Interviewer: The target is a bacterial Activator of Hsp90 ATPase homologue 1/2-like C-terminal domain-containing protein: MNPDLDLSFTRTVDVAPELVWKAWTTPDHLKKWFTPAPWKTIHAEVDLTPGGKFHTVMESPEGERFPNTGCYLEVVPNRKLVWTGALLPGYRPANLGADVPFVFTAIIVLEPSGSGTKYTATVMHSTADGRQKHEAMGFHTGWGKALDQLVALAKTM

The starting nanobody, numbered sequentially, is: QVQLVESGGGLVQAGGSLRLSCTASGRTLEFLAFAWFRQAPGKEREFLATVNWSEGSTYYMDSVKGRFTISRDKGKNTVYLQMDSLKPEDTAVYYCTALIVGSIGPAYWGQGTQVTVSS

Modelled complex:
């Protein structure tokens, strides 16, 4: 990967890859972990195929709602999920406004590690400024907390 | 409902300084990063700087690096933009924004405050 454009972390978690996959790809599960508390995901749509819709709606503690839509690029069951905010479903380029400080493509890789998973998240940006903004804004803490929530959910599944 | 209220804009001579304030109302700022944008007449909005509320990490665009400083005071729920060595080119409406950490763009916008730098 390109360290000037990309952010990444790897963690070993004590839940099986199949449970991590299910948490990512089942809308009812995704709603329970995807947004760090006390914000929440109140709606999710997963059309799990390349070019298929990945849509979520976040809700603030005050009830304000923020939709996000993108699409999947690669789907390898239980092993790899790639999605982007740069394209709408069907690969149509998104019309992102000047107020959007960065856009990214995310790569989630799941490797078996004993009875658990070696979880790697990589987020690719179009510019070095976008990467630096994303990191300064709290990529590691935010994505790390979301993963903590995923693991907690997976243990109850 | 997070509301952002900017203050501290005004008229200043080139080479001067101003400090903008952005007071946030809301119960949960922990998951937010704050940023300043500006918009000069006839131009698109321009990102300037950001600060993570919880961690205090910052990033600055090259156009303002070394002249502008973003900071926050958790006790006052306030984000500041200290602007030094001001130039006529810094004349713009300055907006405080808040972004949800891990999201694509600003969730909240202030009303803006005018900064005018005379030569």

Designer: Every structure and binding verdict here is a prediction from a modelled interface, not a measurement.

Interviewer: The first round makes Y59A and A107K. The binder's Y59, in CDR2, hydrogen-bonds to target D129 and touches Q132 and K133; its A107, in CDR3, meets target F66. What happens?

Designer: The design is far inferior by the score. A59 keeps only target Q132, while K107 still reaches target F66. Losing the tyrosine's ring and hydroxyl is a plausible cause, though the lysine may contribute.

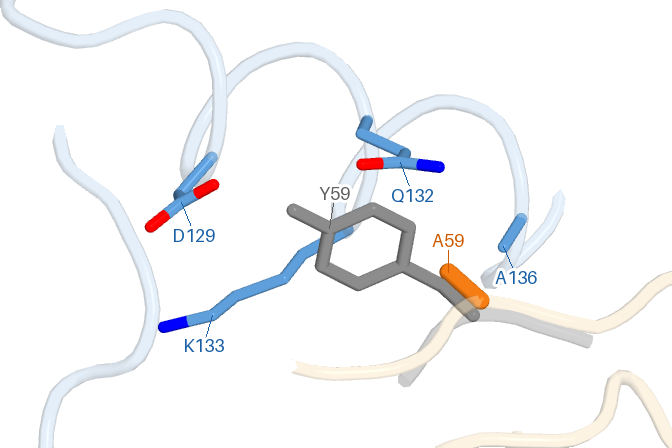
Y59A beside target D129, Q132 and K133, with the old side chain gray, the new orange and target residues blue. These views use one predicted model apiece and draw its polar contacts as dashes; the description keeps to bonds found in a majority of the models.

Interviewer: Next come L32Y and I100L. L32 in CDR1 touches target W39, and I100 in CDR3 lies against target W39, M58 and F66.

Designer: The model makes this much less likely to bind. Y32 trades target W39 for a hydrogen bond to E62, and L100 retains only W39. Thinner coverage of that hydrophobic patch may be the cost.

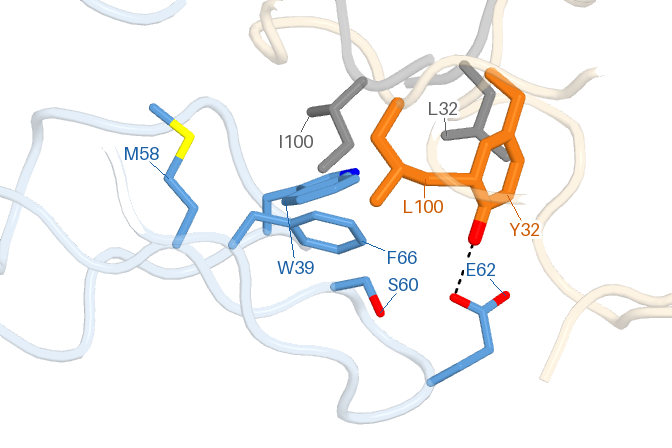
I100L and L32Y with target W39, M58, E62 and F66.

Interviewer: What if I100L comes with N52T? In CDR2, N52 hydrogen-bonds to the backbone of target M137.

Designer: Again, a far weaker binder is expected. T52 touches target M137 without the bond, and L100 holds target W39 and M58 but misses F66. Either loss could matter.

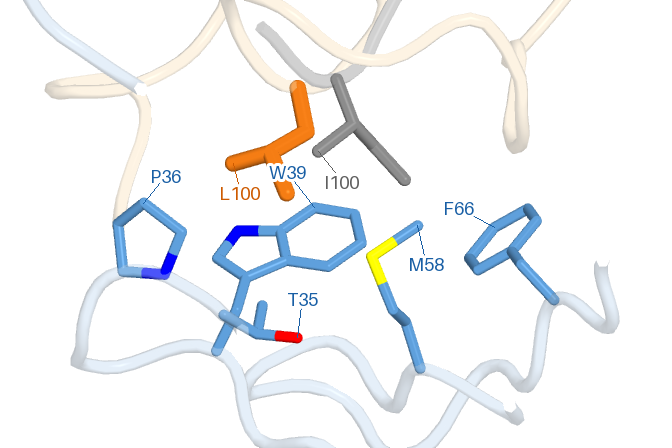
I100L among target W39, M58 and F66.

Interviewer: How about G102K and Y108E in CDR3? G102 grazes target F104, H134 and W143; Y108 contacts target W39 and F66 and hydrogen-bonds to E64.

Designer: The score is about level, so the starting design stays. E108 is nearly out of contact, while K102 reaches target F34, P36 and M58. Gain and loss may cancel.

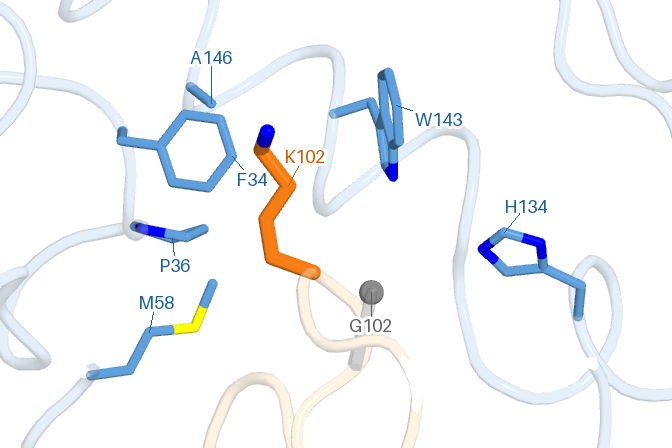
G102K with target F34, P36 and M58.

Interviewer: Then N52M, I100F and S103F? N52 has its backbone bond, I100 its hydrophobic patch, and CDR3's S103 just brushes target M58, N68 and F102.

Designer: That is inferior by the score. Both rings find contacts, F100 around target P36 and W39, F103 around target W33 and W143. But the binder shifts, and its positions 52 and 57 lose their bonds to the target backbone. Perhaps the added bulk displaces CDR2.

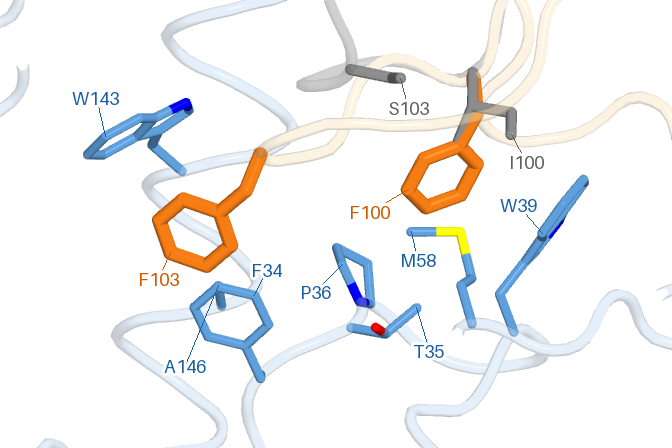
S103F and I100F near target F34, W39 and W143, with the old binder laid onto the new pose.

Interviewer: In CDR1, T28 rests on target P38 and A33 on target M137. What do T28Y and A33Y do?

Designer: Binding becomes less likely, by the model. Y28 spreads over target P38, W39 and P61, and Y33 over target A136 to G138. The binder moves and its N52 bond disappears, suggesting crowding near target M137.

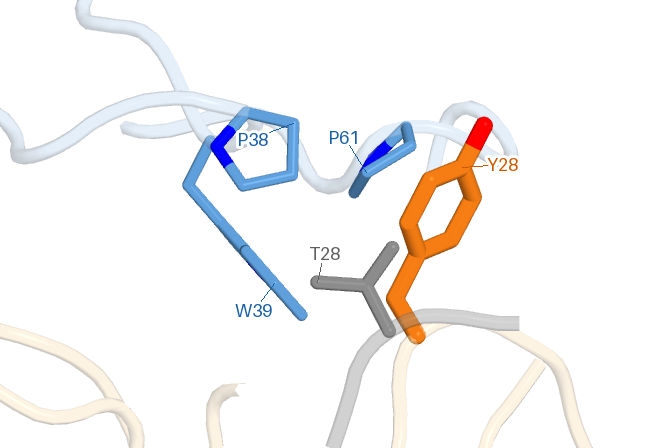
T28Y with target P38, W39 and P61.

Interviewer: And A33G with I104L? A33 has that M137 contact, and CDR3's I104 leans on target V100.

Designer: This pair is expected to be a much weaker binder. G33 scarcely reaches target M137. L104 moves to target G85, its backbone bonding to target N68. Removing alanine's methyl may leave a gap, but the changes aren't separated.

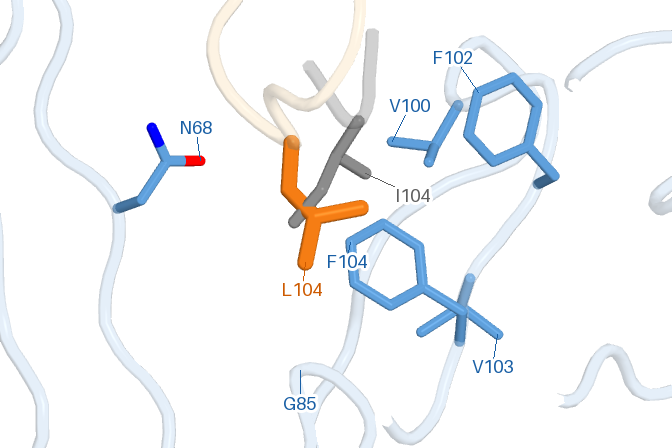
I104L near target N68, G85 and V100.

Interviewer: Still on the starting design, we have S103R and I104P, replacing the lightly engaged serine and the isoleucine on target V100.

Designer: This is superior by the score and becomes the best design so far. R103 lies against target M58, P104 makes only glancing contacts, and binder F47 gains target P101. Proline may restrain the loop in a useful shape, or arginine's reach may help.

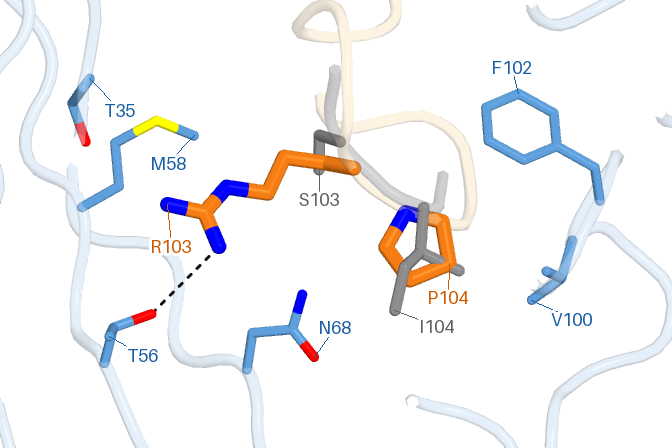
S103R and I104P with target M58, N68, V100 and F102.

Interviewer: Onto that go F31L, I100L and A107V. CDR1's F31 touches target P36 and K145, I100 covers target W39, M58 and F66, and A107 shares F66.

Designer: The model finds this more likely to bind, so all three are kept. L31 meets target P38, L100 holds target W39 and M58, and V107 sits on target F66. I100L also appears in two large setbacks, so its partners seem to matter. Possibly valine covers the F66 surface that leucine leaves.

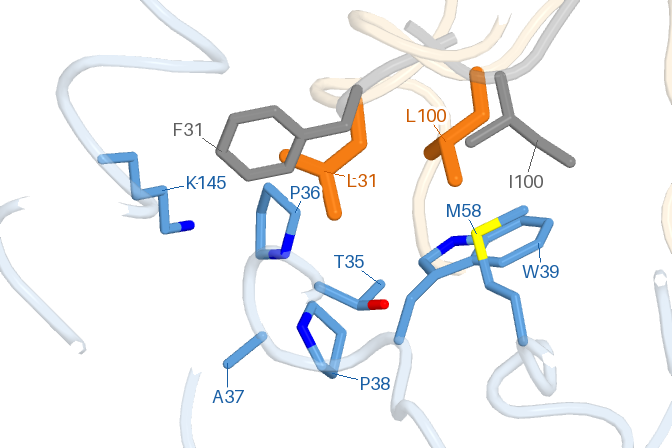
F31L and I100L near target P36, P38, W39 and M58.

Interviewer: What about L32Y, R103N and G105R? L32 now skims target W39, R103 touches target M58 and bonds to P67's backbone, and CDR3's G105 grazes target P101.

Designer: It is expected to bind about equally well, and isn't adopted. Y32 hydrogen-bonds to target W39, N103 keeps target M58, and R105 hardly engages. Binder Y108 loses its bond to target E64, perhaps offsetting the gains.

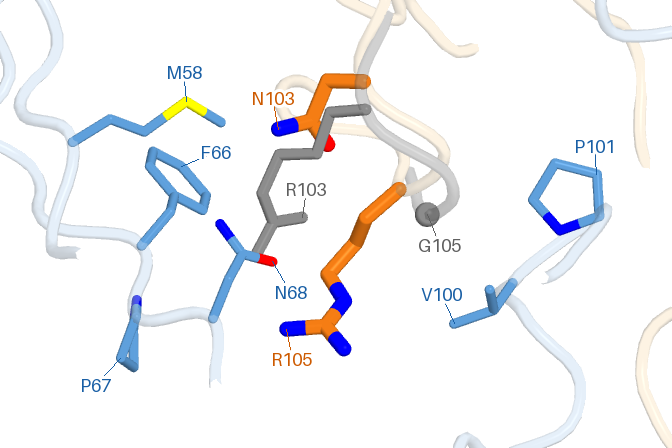
R103N and G105R with target M58, P67, N68 and P101.

Interviewer: L100W and V107M enlarge two side chains, the first on target W39 and M58, the second on target F66. The result?

Designer: Essentially a tie by the score, so neither stays. W100 adds target T35 and P36, and M107 adds target W39. The patch appears to accept more bulk without rewarding it.

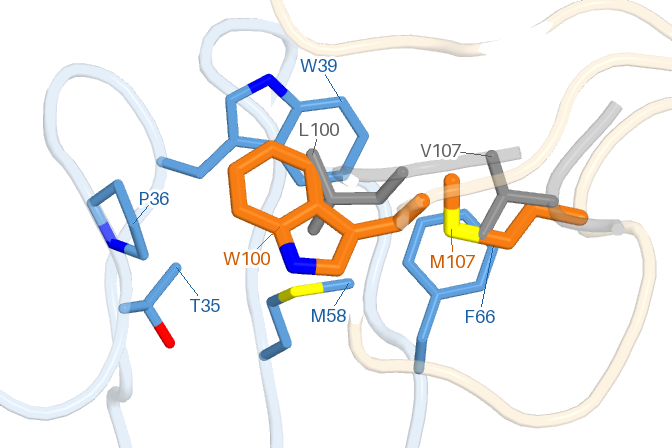
L100W and V107M among target P36, W39, M58 and F66.

Interviewer: Next are T58I and Y108P. CDR2's T58 brushes target A136; Y108 touches target W39 and hydrogen-bonds to E64.

Designer: Binding is about as likely, by the model, and the best design so far stands. I58 remains marginal, while P108 contacts target E64 and F66. Binder N52 loses its bond to target M137, but binder G102 gains a backbone bond there, which may compensate.

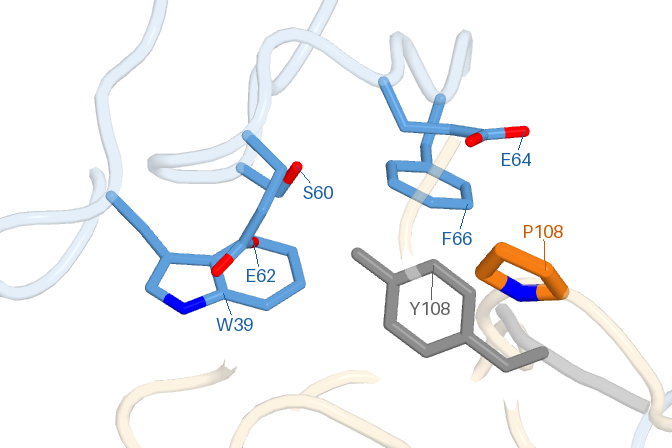
Y108P with target W39, E64 and F66.

Interviewer: And S57N with Y59P in CDR2? S57 bonds to the backbone of target A136, and Y59 spans target D129, Q132 and K133.

Designer: By the score, that is far inferior. N57 has no stable contact, P59 touches only target A136, and binder N52 loses its bond too. Proline cannot replace tyrosine's reach and may distort the strand.

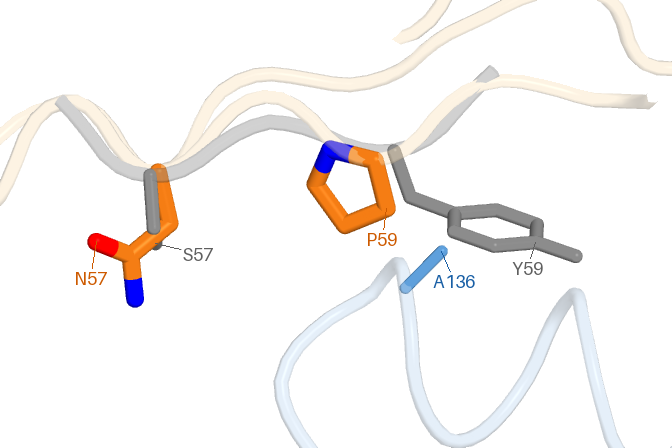
Y59P and S57N near target A136, with the old binder laid onto the new pose.

Interviewer: Another round combines S57V, L99Y and L100R. S57 has that A136 bond, CDR3's L99 contacts target P101 and M137, and L100 contacts target W39 and M58.

Designer: A much weaker binder is expected. All three keep their neighbours, and Y99 adds a bond to target D99's backbone, so the contacts explain little. Valine lacks serine's hydroxyl, and arginine puts charge on a hydrophobic patch; either might be costly.

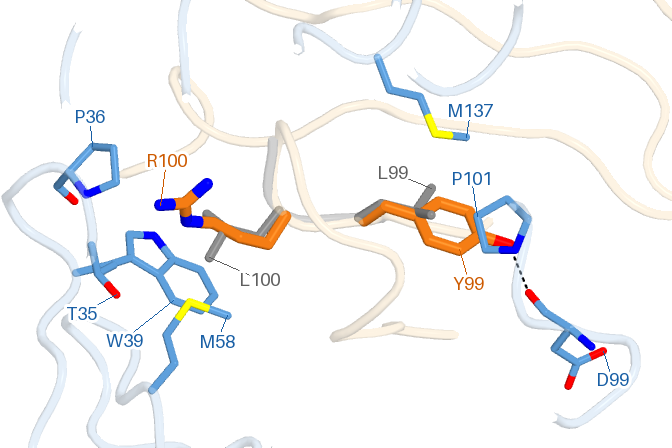
L100R and L99Y with target W39, M58, D99, P101 and M137.

Interviewer: What of V101I and G105N in CDR3? V101 rests on target M137 and G138, while G105 hardly meets target P101.

Designer: This is expected to be a stronger binder and becomes the best design so far. I101 extends to target T141 and G142. N105 only skims the surface, but binder P106 gains target D99 and P101. Isoleucine may fill spare room, or asparagine may reposition the loop.

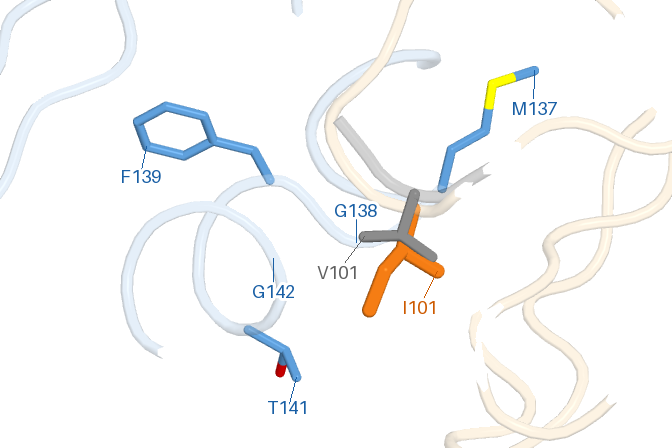
V101I with target M137, G138, T141 and G142.

Interviewer: Now A33Y with T58L. A33 still sits on target M137, and T58 grazes target A136.

Designer: It is far less likely to bind, by the model. L58 has no lasting contact. Y33 bonds to the backbone of target A136 and G138, but binder N52, E55 and S57 all lose their hydrogen bonds. The ring probably crowds out CDR2.

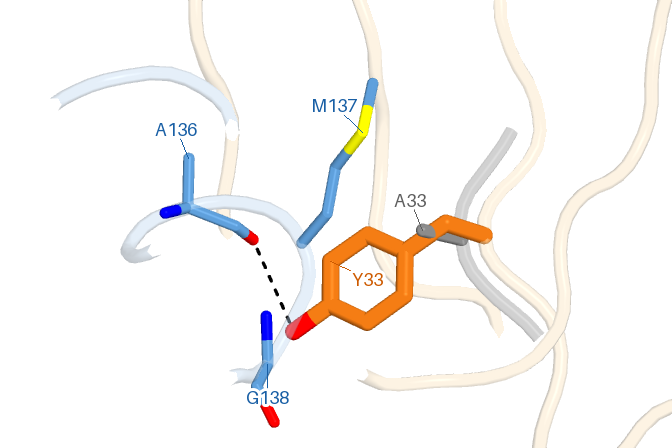
A33Y against target A136, M137 and G138.

Interviewer: Which design is best overall?

Designer: The one carrying F31L, I100L, V101I, S103R, I104P, G105N and A107V. It is far superior to the start by the score, with a confidently predicted interface: QVQLVESGGGLVQAGGSLRLSCTASGRTLELLAFAWFRQAPGKEREFLATVNWSEGSTYYMDSVKGRFTISRDKGKNTVYLQMDSLKPEDTAVYYCTALLIGRPNPVYWGQGTQVTVSS

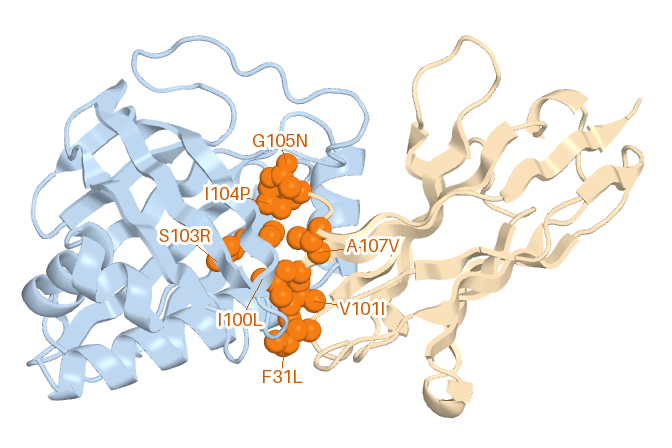
The final complex, with the target pale blue, the binder pale orange and changed side chains as orange spheres.

Interviewer: So what does this target want from a binder?

Designer: The predictions favor enclosing target M137 with a small binder A33 and hydrophobic F47, L99 and I101. They also favor CDR2's polar side chains: N52 and S57 bonding to the target backbone, E55 to target T141, and Y59 to target D129. Framework R45 forms a salt bridge with target D99.

In CDR3, they favor nonpolar residues at 100 and 107 against target W39, M58 and F66. The binder's R103 ends up hydrogen-bonding to target F34 and T35, and its P104 rests on target F102 and F104. Binder position 108 seems tolerant.

They disfavor designs with glycine or tyrosine at binder position 33, arginine at 100, or replacements for N52, S57 or Y59. Since every change comes with others, these preferences are inferences, but added contacts seem not to pay when several CDR2 hydrogen bonds are lost.